User: What surface does this nanobody cover on its target, a GSK3-beta interaction protein-like protein from Parasitengona?

Target: MVQQWFNEGAAVIADIKAHVNRMEISEKLKTNKEGVYFNLETKEAEKYCIEMSVAGFRICANSFDTIAECSNYFETIYSLLDSISTLYRQSFGNALIDKLNQIE

Starting nanobody: QVQLVESGGGLVQAGGSLRLSCAASGRTSSADSIGWFRQAQGKEREFVATIFLITGVPYYTNSVKGRFTISRDDATNTVYLQMNSLKPEDTAIYYCAAFRIVFTLSGDILIANVYWGQGTQVTVSS

Co-folded model of the target and the binder:
């Protein structure tokens, strides 16, 4: 359970790390059977603490290693990032365009 | 399977505008995106613009940003490409395509289930 959350957290980071400045599993907010916390810095240099659990992803603070007033849940990390980072949308879009130019 | 019919191509002077339409039918499919591609004489086909059908989020190649707008009308299953400030370099056959975007386990992007329209000619004179 705890190791599963670490493994799933690493997979989430791998999916999006090219499109953000930083995404790391929090060492101060301990991973447990319920989920894992990330420290996220967007390309805008905005910092967030993000919770991942069976309920999805939510913003818990506008700083690292902090739980303050948590947002509602997003179903995916992609929808969360789409909501807070214009530069994420742009970076993902460039990667998509590169693949679309390779069709055939 | 999806069937796509383009319309709206034609001859226009530089600086002018055209609106392309892509009417989709036969919708049994796994397509989640519709986009526009173009091919100029003697060149390879290139991506122009796409829209995710569920979210309505658009993406554009750099050379058309600010000039072209992609949109959709759910009621008619039609995707539009509004082309403003046209340049001779925009001269091409424009193809509508429907496809699915797939994320691999490594986070890479794959484009699958591609269906092409027949194409419509756009010619921009100087």

Reply: Mainly a helical stretch where the target's F92, L96, L100 and I103 form a hydrophobic strip beside K99. Numbering is sequential along each chain, with no antibody scheme. All structures and outcomes here are computed, not measured.

User: Take binder CDR3 mutations L105→S and D108→E. L105 grazes target D15, and D108 has no steady contact. Do they compromise predicted binding?

Reply: No, it improves, and both are kept. E108 forms a salt bridge with target K99, plausibly through its longer reach. S105 grazes target A14, and binder F103 gains target D15 and Y78. Neither mutation can be credited alone.

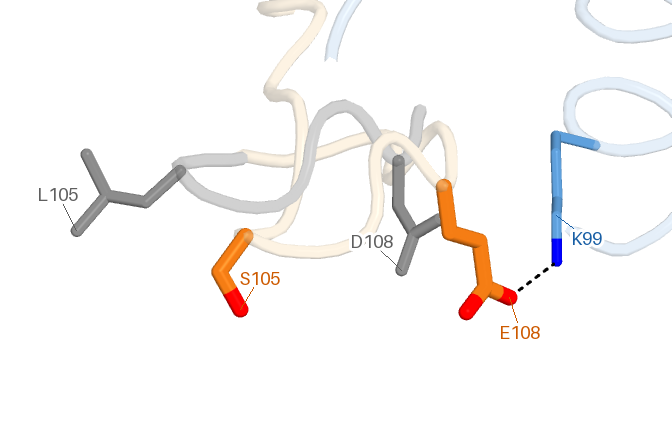
D108→E and L105→S with target K99; in close-ups, old side chains are gray, new ones orange and target residues blue. Throughout, dashed lines are the polar contacts of just the one model drawn; the text follows the consensus of the predictions, so the two can differ.

User: In CDR2, T55 has no steady contact and V57 brushes target D82. Would T55→D with V57→I be expected to raise or lower binding?

Reply: Raise it, most likely, so both carry forward. D55 lies lightly against target T76 and S79, while I57 packs on S79 and D82, perhaps helped by its extra carbon.

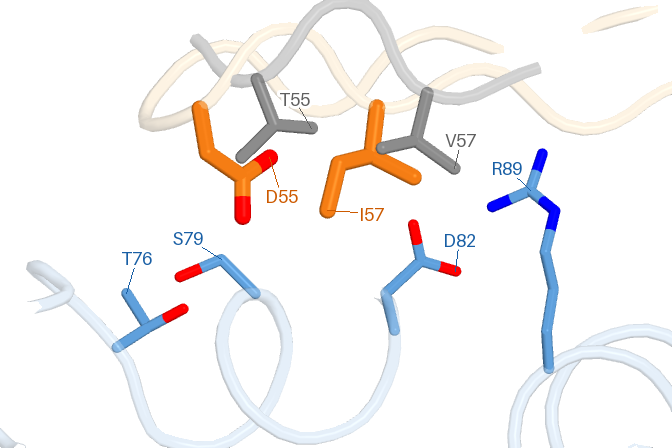
V57→I and T55→D with target T76, S79, D82 and R89.

User: Binder Y59 rests on target F92, G93 and L96. Is predicted binding stronger or weaker with Y59→D?

Reply: Weaker. D59 only skims G93 and L96, although binder T50 gains target L100. A short, charged side chain probably covers this nonpolar patch poorly.

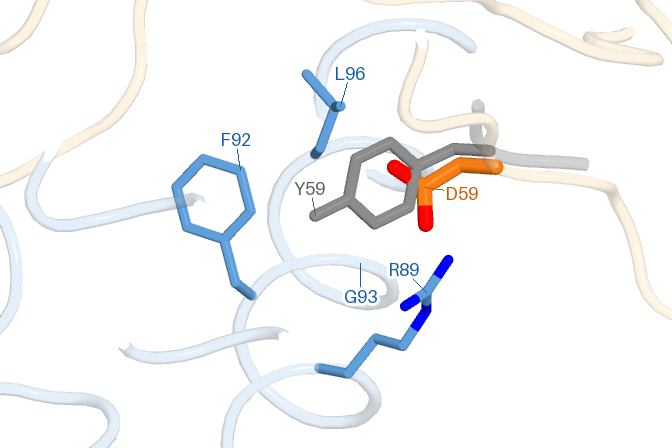
Y59→D with target R89, F92, G93 and L96.

User: Binder F52 contacts target F92 and L96; binder I111 contacts K99, L100 and I103. Are F52→V and I111→M expected to increase affinity?

Reply: No, a large decrease is expected. M111 keeps its partners, but V52 has no steady contact and binder I54 loses target T76. The missing ring is a plausible but unisolated cause.

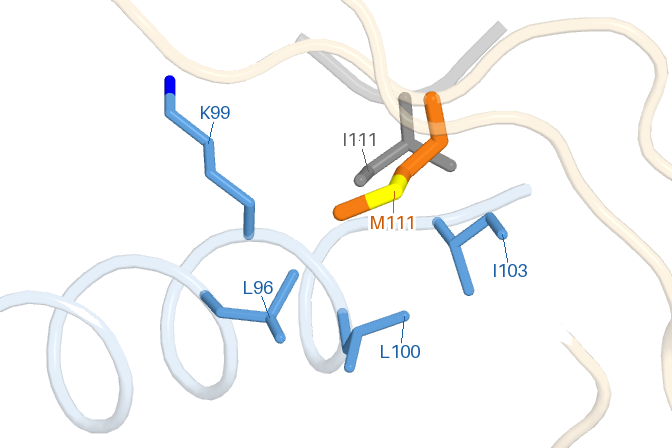
I111→M with target L96, K99, L100 and I103.

User: Binder S106 grazes target A14 and K17, and binder V114 touches I103. Do S106→E and V114→Y compromise binding?

Reply: No, the prediction roughly matches the best design so far, which stays. E106 only brushes K17, and Y114 adds target E104 to no evident benefit.

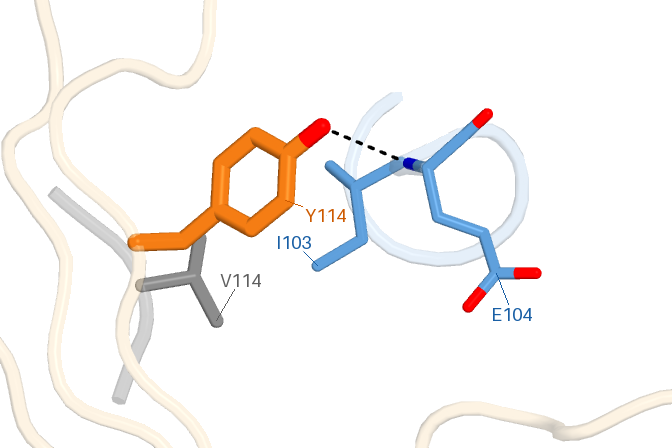
V114→Y with target I103 and E104.

User: Would I57→V with I111→P raise or lower predicted binding? Binder I57 sits on target S79 and D82, and I111 on K99, L100 and I103.

Reply: Lower it, most likely. V57 merely grazes target D82 and R89. P111 retains its partners, but binder F37 loses target I103. Reduced packing or proline's backbone constraint could be responsible.

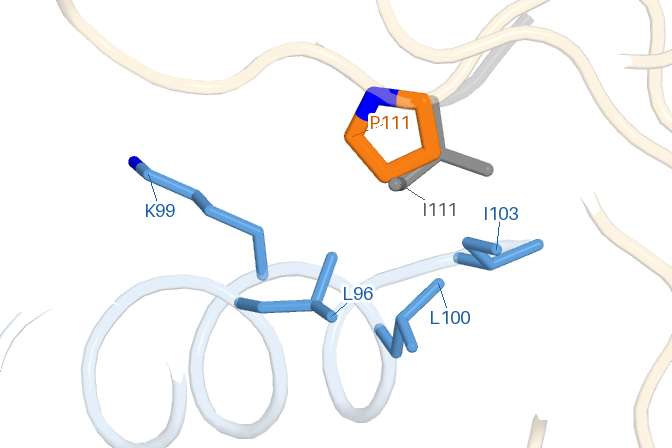
I111→P with target L96, K99, L100 and I103.

User: And I111→G alone, removing that side chain from target K99, L100 and I103: stronger or weaker?

Reply: Much weaker, in the prediction. G111 makes no steady contact, binder E108 loses its salt bridge, and binder F103 loses target Y78. Isoleucine seems to both cover the strip and brace CDR3.

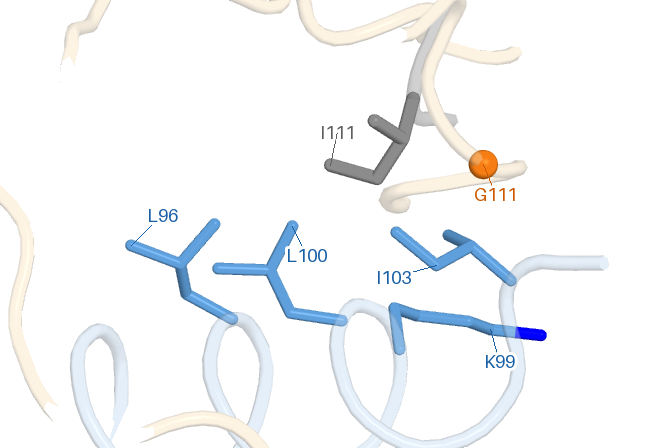
I111→G with target L96, K99, L100 and I103.

User: Is Y59→E with I111→W expected to increase affinity? These binder positions cover target F92, G93 and L96, and K99, L100 and I103, respectively.

Reply: No, a steep drop is expected. The complex cannot be modelled confidently, so no contacts are available to explain it.

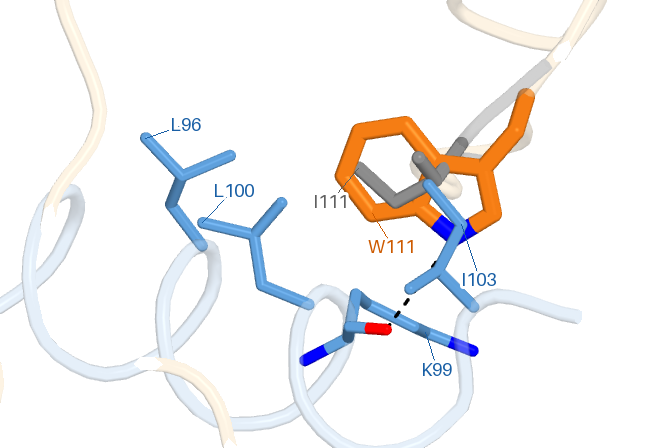
I111→W with target L96, K99, L100 and I103.

User: Binder G107 lightly touches target A14 and D15. Does G107→W compromise predicted binding?

Reply: Yes, severely. W107 packs against target A14 and K17, and binder I57 gains Y78, but the neighboring E108 loses its bridge to target K99. The loop may need glycine's small size or flexibility.

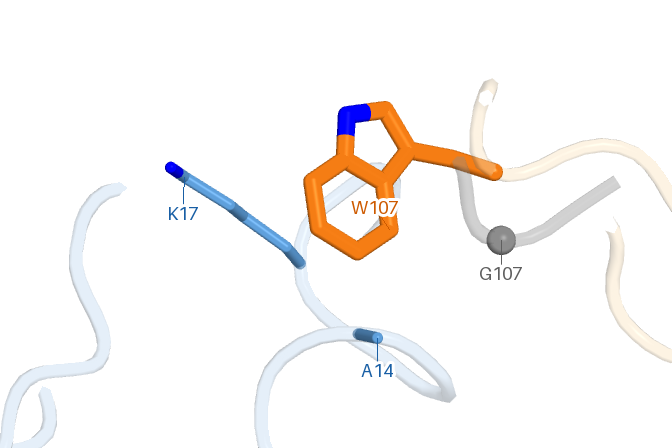
G107→W with target A14 and K17.

User: Binder D55 skims target T76 and S79. Would D55→N be expected to raise or lower binding?

Reply: Lower it, most likely. N55 has no steady contact. The two are similar in size, so the carboxylate may be the better partner for those hydroxyls.

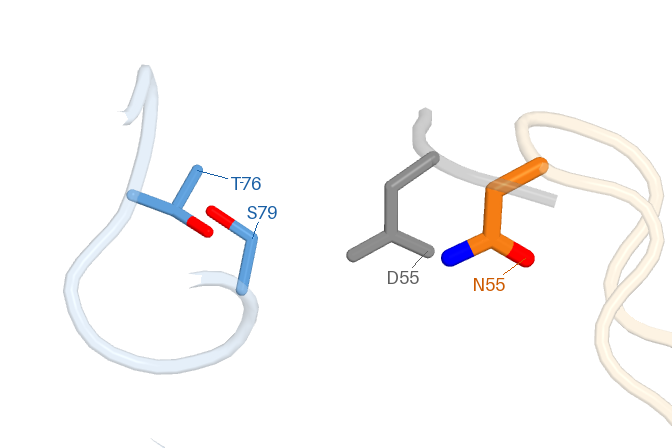
D55→N with target T76 and S79.

User: Binder P58 has a backbone hydrogen bond to target R89. Is predicted binding stronger or weaker with P58→T?

Reply: Stronger, and this mutant becomes the best design so far. T58 keeps the bond, while binder I57 trades target D82 for Y78. Releasing proline's constraint may let CDR2 settle better.

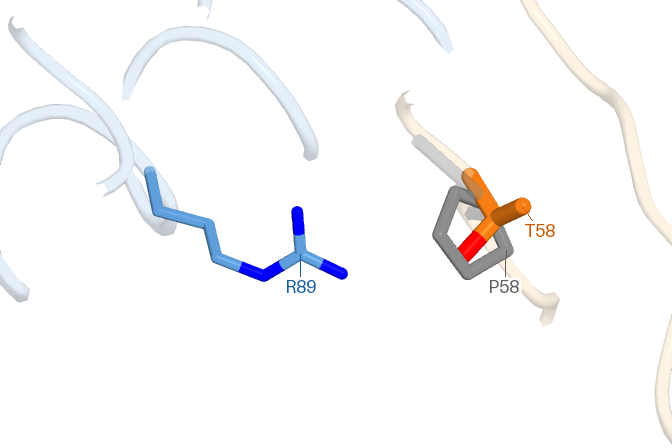
P58→T with target R89.

User: Binder Y59 now contacts target R89 as well as F92, G93 and L96; binder S105 grazes A14 and K17. Are Y59→L and S105→Y expected to increase affinity?

Reply: No, a large decrease is expected. L59 touches target G93, L96 and I97 but misses R89 and F92, and binder T58 loses its hydrogen bond. Y105 only brushes A14. Hydrophobicity alone may not suffice at 59, though the effects are not separated.

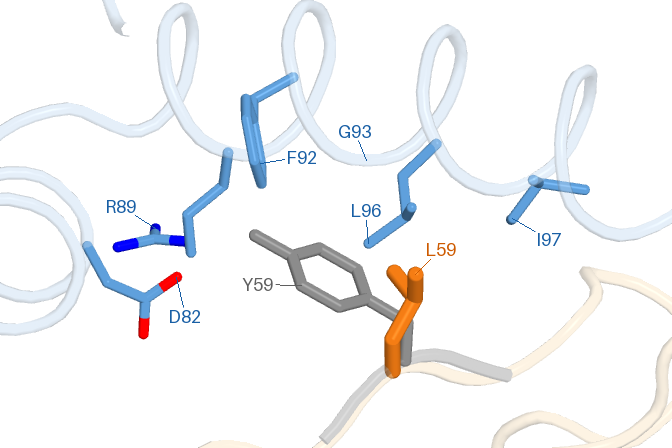
Y59→L with target D82, R89, F92, G93, L96 and I97.

User: Binder F103 lies on target D15, Y78 and F92, and G107 grazes A14 and D15. Do F103→Y and G107→R compromise predicted binding?

Reply: Yes, badly. Y103 loses D15, and R107 packs on target A14, K17 and A18. CDR2 also loses target Y78 and R89, suggesting that the binder shifts.

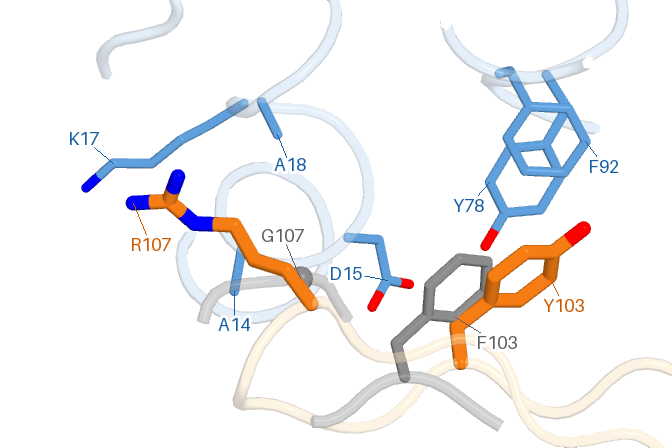
G107→R and F103→Y with target A14, D15, K17, A18, Y78 and F92.

User: Binder I54 just reaches target E75 and T76. Would I54→L raise or lower predicted binding?

Reply: Neither, so I54 stays. L54 packs on T76, but this peripheral spot seems to accept either isomer.

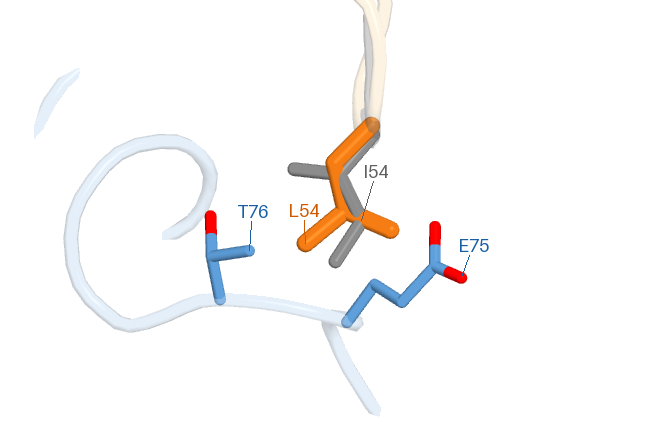
I54→L with target E75 and T76.

User: Binder I109 covers target F92, A95, L96 and K99, while G107 skims A14 and D15. With G107→V and I109→V, stronger or weaker?

Reply: Far weaker, as modelled. V107 meets target A18, and the shorter V109 only grazes F92, L96 and K99. Both crowding at 107 and thinner packing at 109 could contribute.

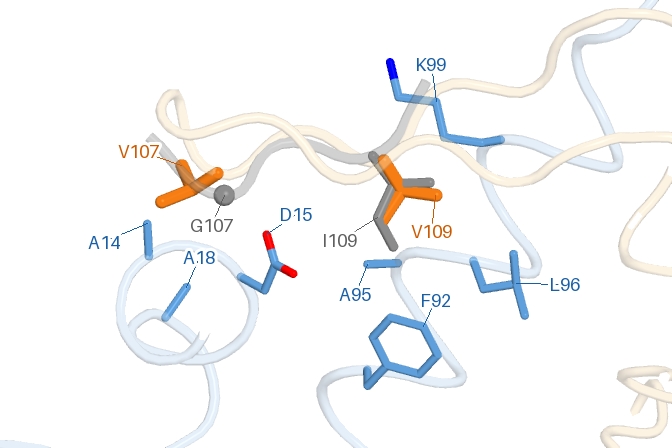
I109→V and G107→V with target A14, D15, A18, F92, A95, L96 and K99.

User: Binder F52 rests on target F92 and L96, and T58 bonds to R89. Are F52→L and T58→H expected to increase affinity?

Reply: No, a decrease is expected. Neither new residue holds a steady contact. Binder Y59 loses R89, and I57 slips from target Y78 back to D82. Like valine, leucine seems unable to reach where the ring does.

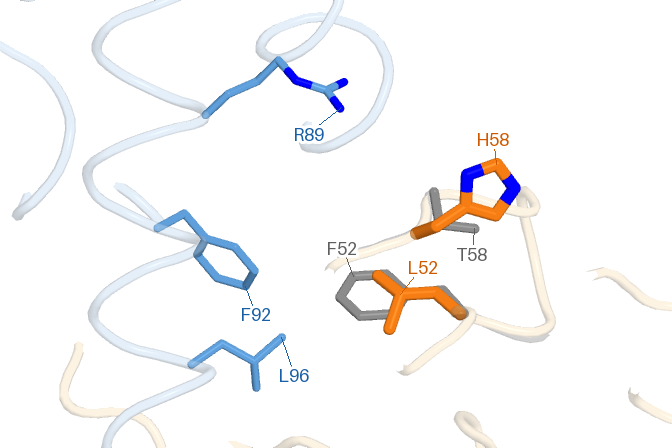
F52→L and T58→H with target R89, F92 and L96.

User: Do T58→Y and Y59→M compromise predicted binding? Both binder residues engage target R89, and Y59 also covers F92, G93 and L96.

Reply: Yes, greatly. M59 keeps the nonpolar partners, but neither position holds R89. A ring at 58, the loss of one at 59, or both may unseat the loop.

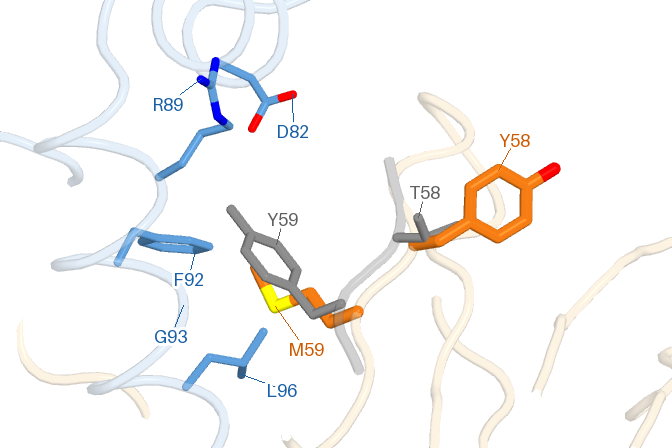
Y59→M and T58→Y with target D82, R89, F92, G93 and L96.

User: Binder D55 now hydrogen-bonds to target T76, and G107 grazes A14 and D15. Would D55→N with G107→D raise or lower predicted binding?

Reply: Lower it sharply. N55 again has no steady contact, and D107 only skims target A14, D15, K17 and A18. CDR2 loses target Y78, S79 and the R89 bond. The drop exceeds that for D55→N alone on an earlier design, suggesting D107 adds harm.

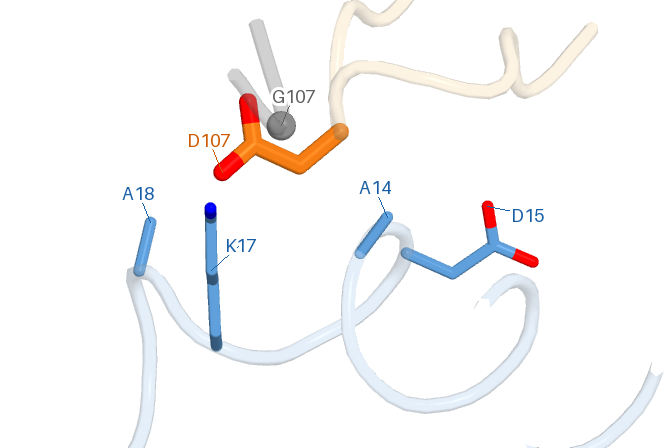
G107→D with target A14, D15, K17 and A18.

User: Which design is best overall, and what does this target want?

Reply: The best carries T55→D, V57→I, P58→T, L105→S and D108→E. It is predicted to bind far better than the start, with moderate confidence in the modelled interface.

Final nanobody: QVQLVESGGGLVQAGGSLRLSCAASGRTSSADSIGWFRQAQGKEREFVATIFLIDGITYYTNSVKGRFTISRDDATNTVYLQMNSLKPEDTAIYYCAAFRIVFTSSGEILIANVYWGQGTQVTVSS

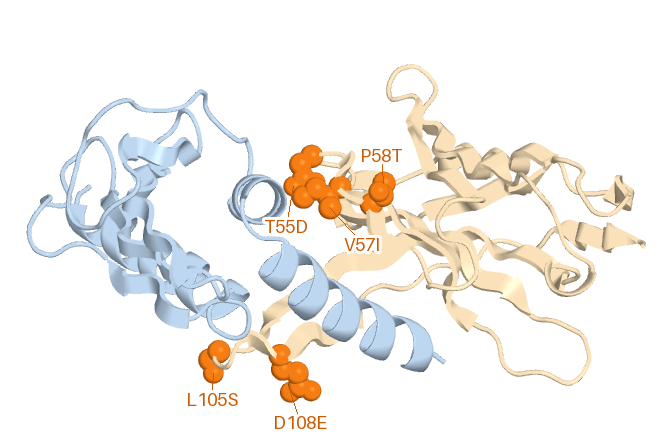
The final complex, with the target pale blue, the binder pale orange and side chains that differ from the start as orange spheres.

The predictions favor close hydrophobic cover of the target's strip: binder F52, Y59 and F103 supply rings around target F92, while I109 and I111 supply branched chains along L96 to I103. Framework F37, F47 and W116 also cover the strip but are never varied.

Around that core, they favor binder E108 opposite target K99, aspartate at 55 beside target T76, isoleucine at 57 against target Y78 and S79, and threonine at 58, its backbone bonded to target R89. They disfavor aspartate at 59, removing the side chain at 111 and replacing G107, although several of these preferences rest on paired mutations. Extra contacts at the rim appear to be worth little if they disturb the core.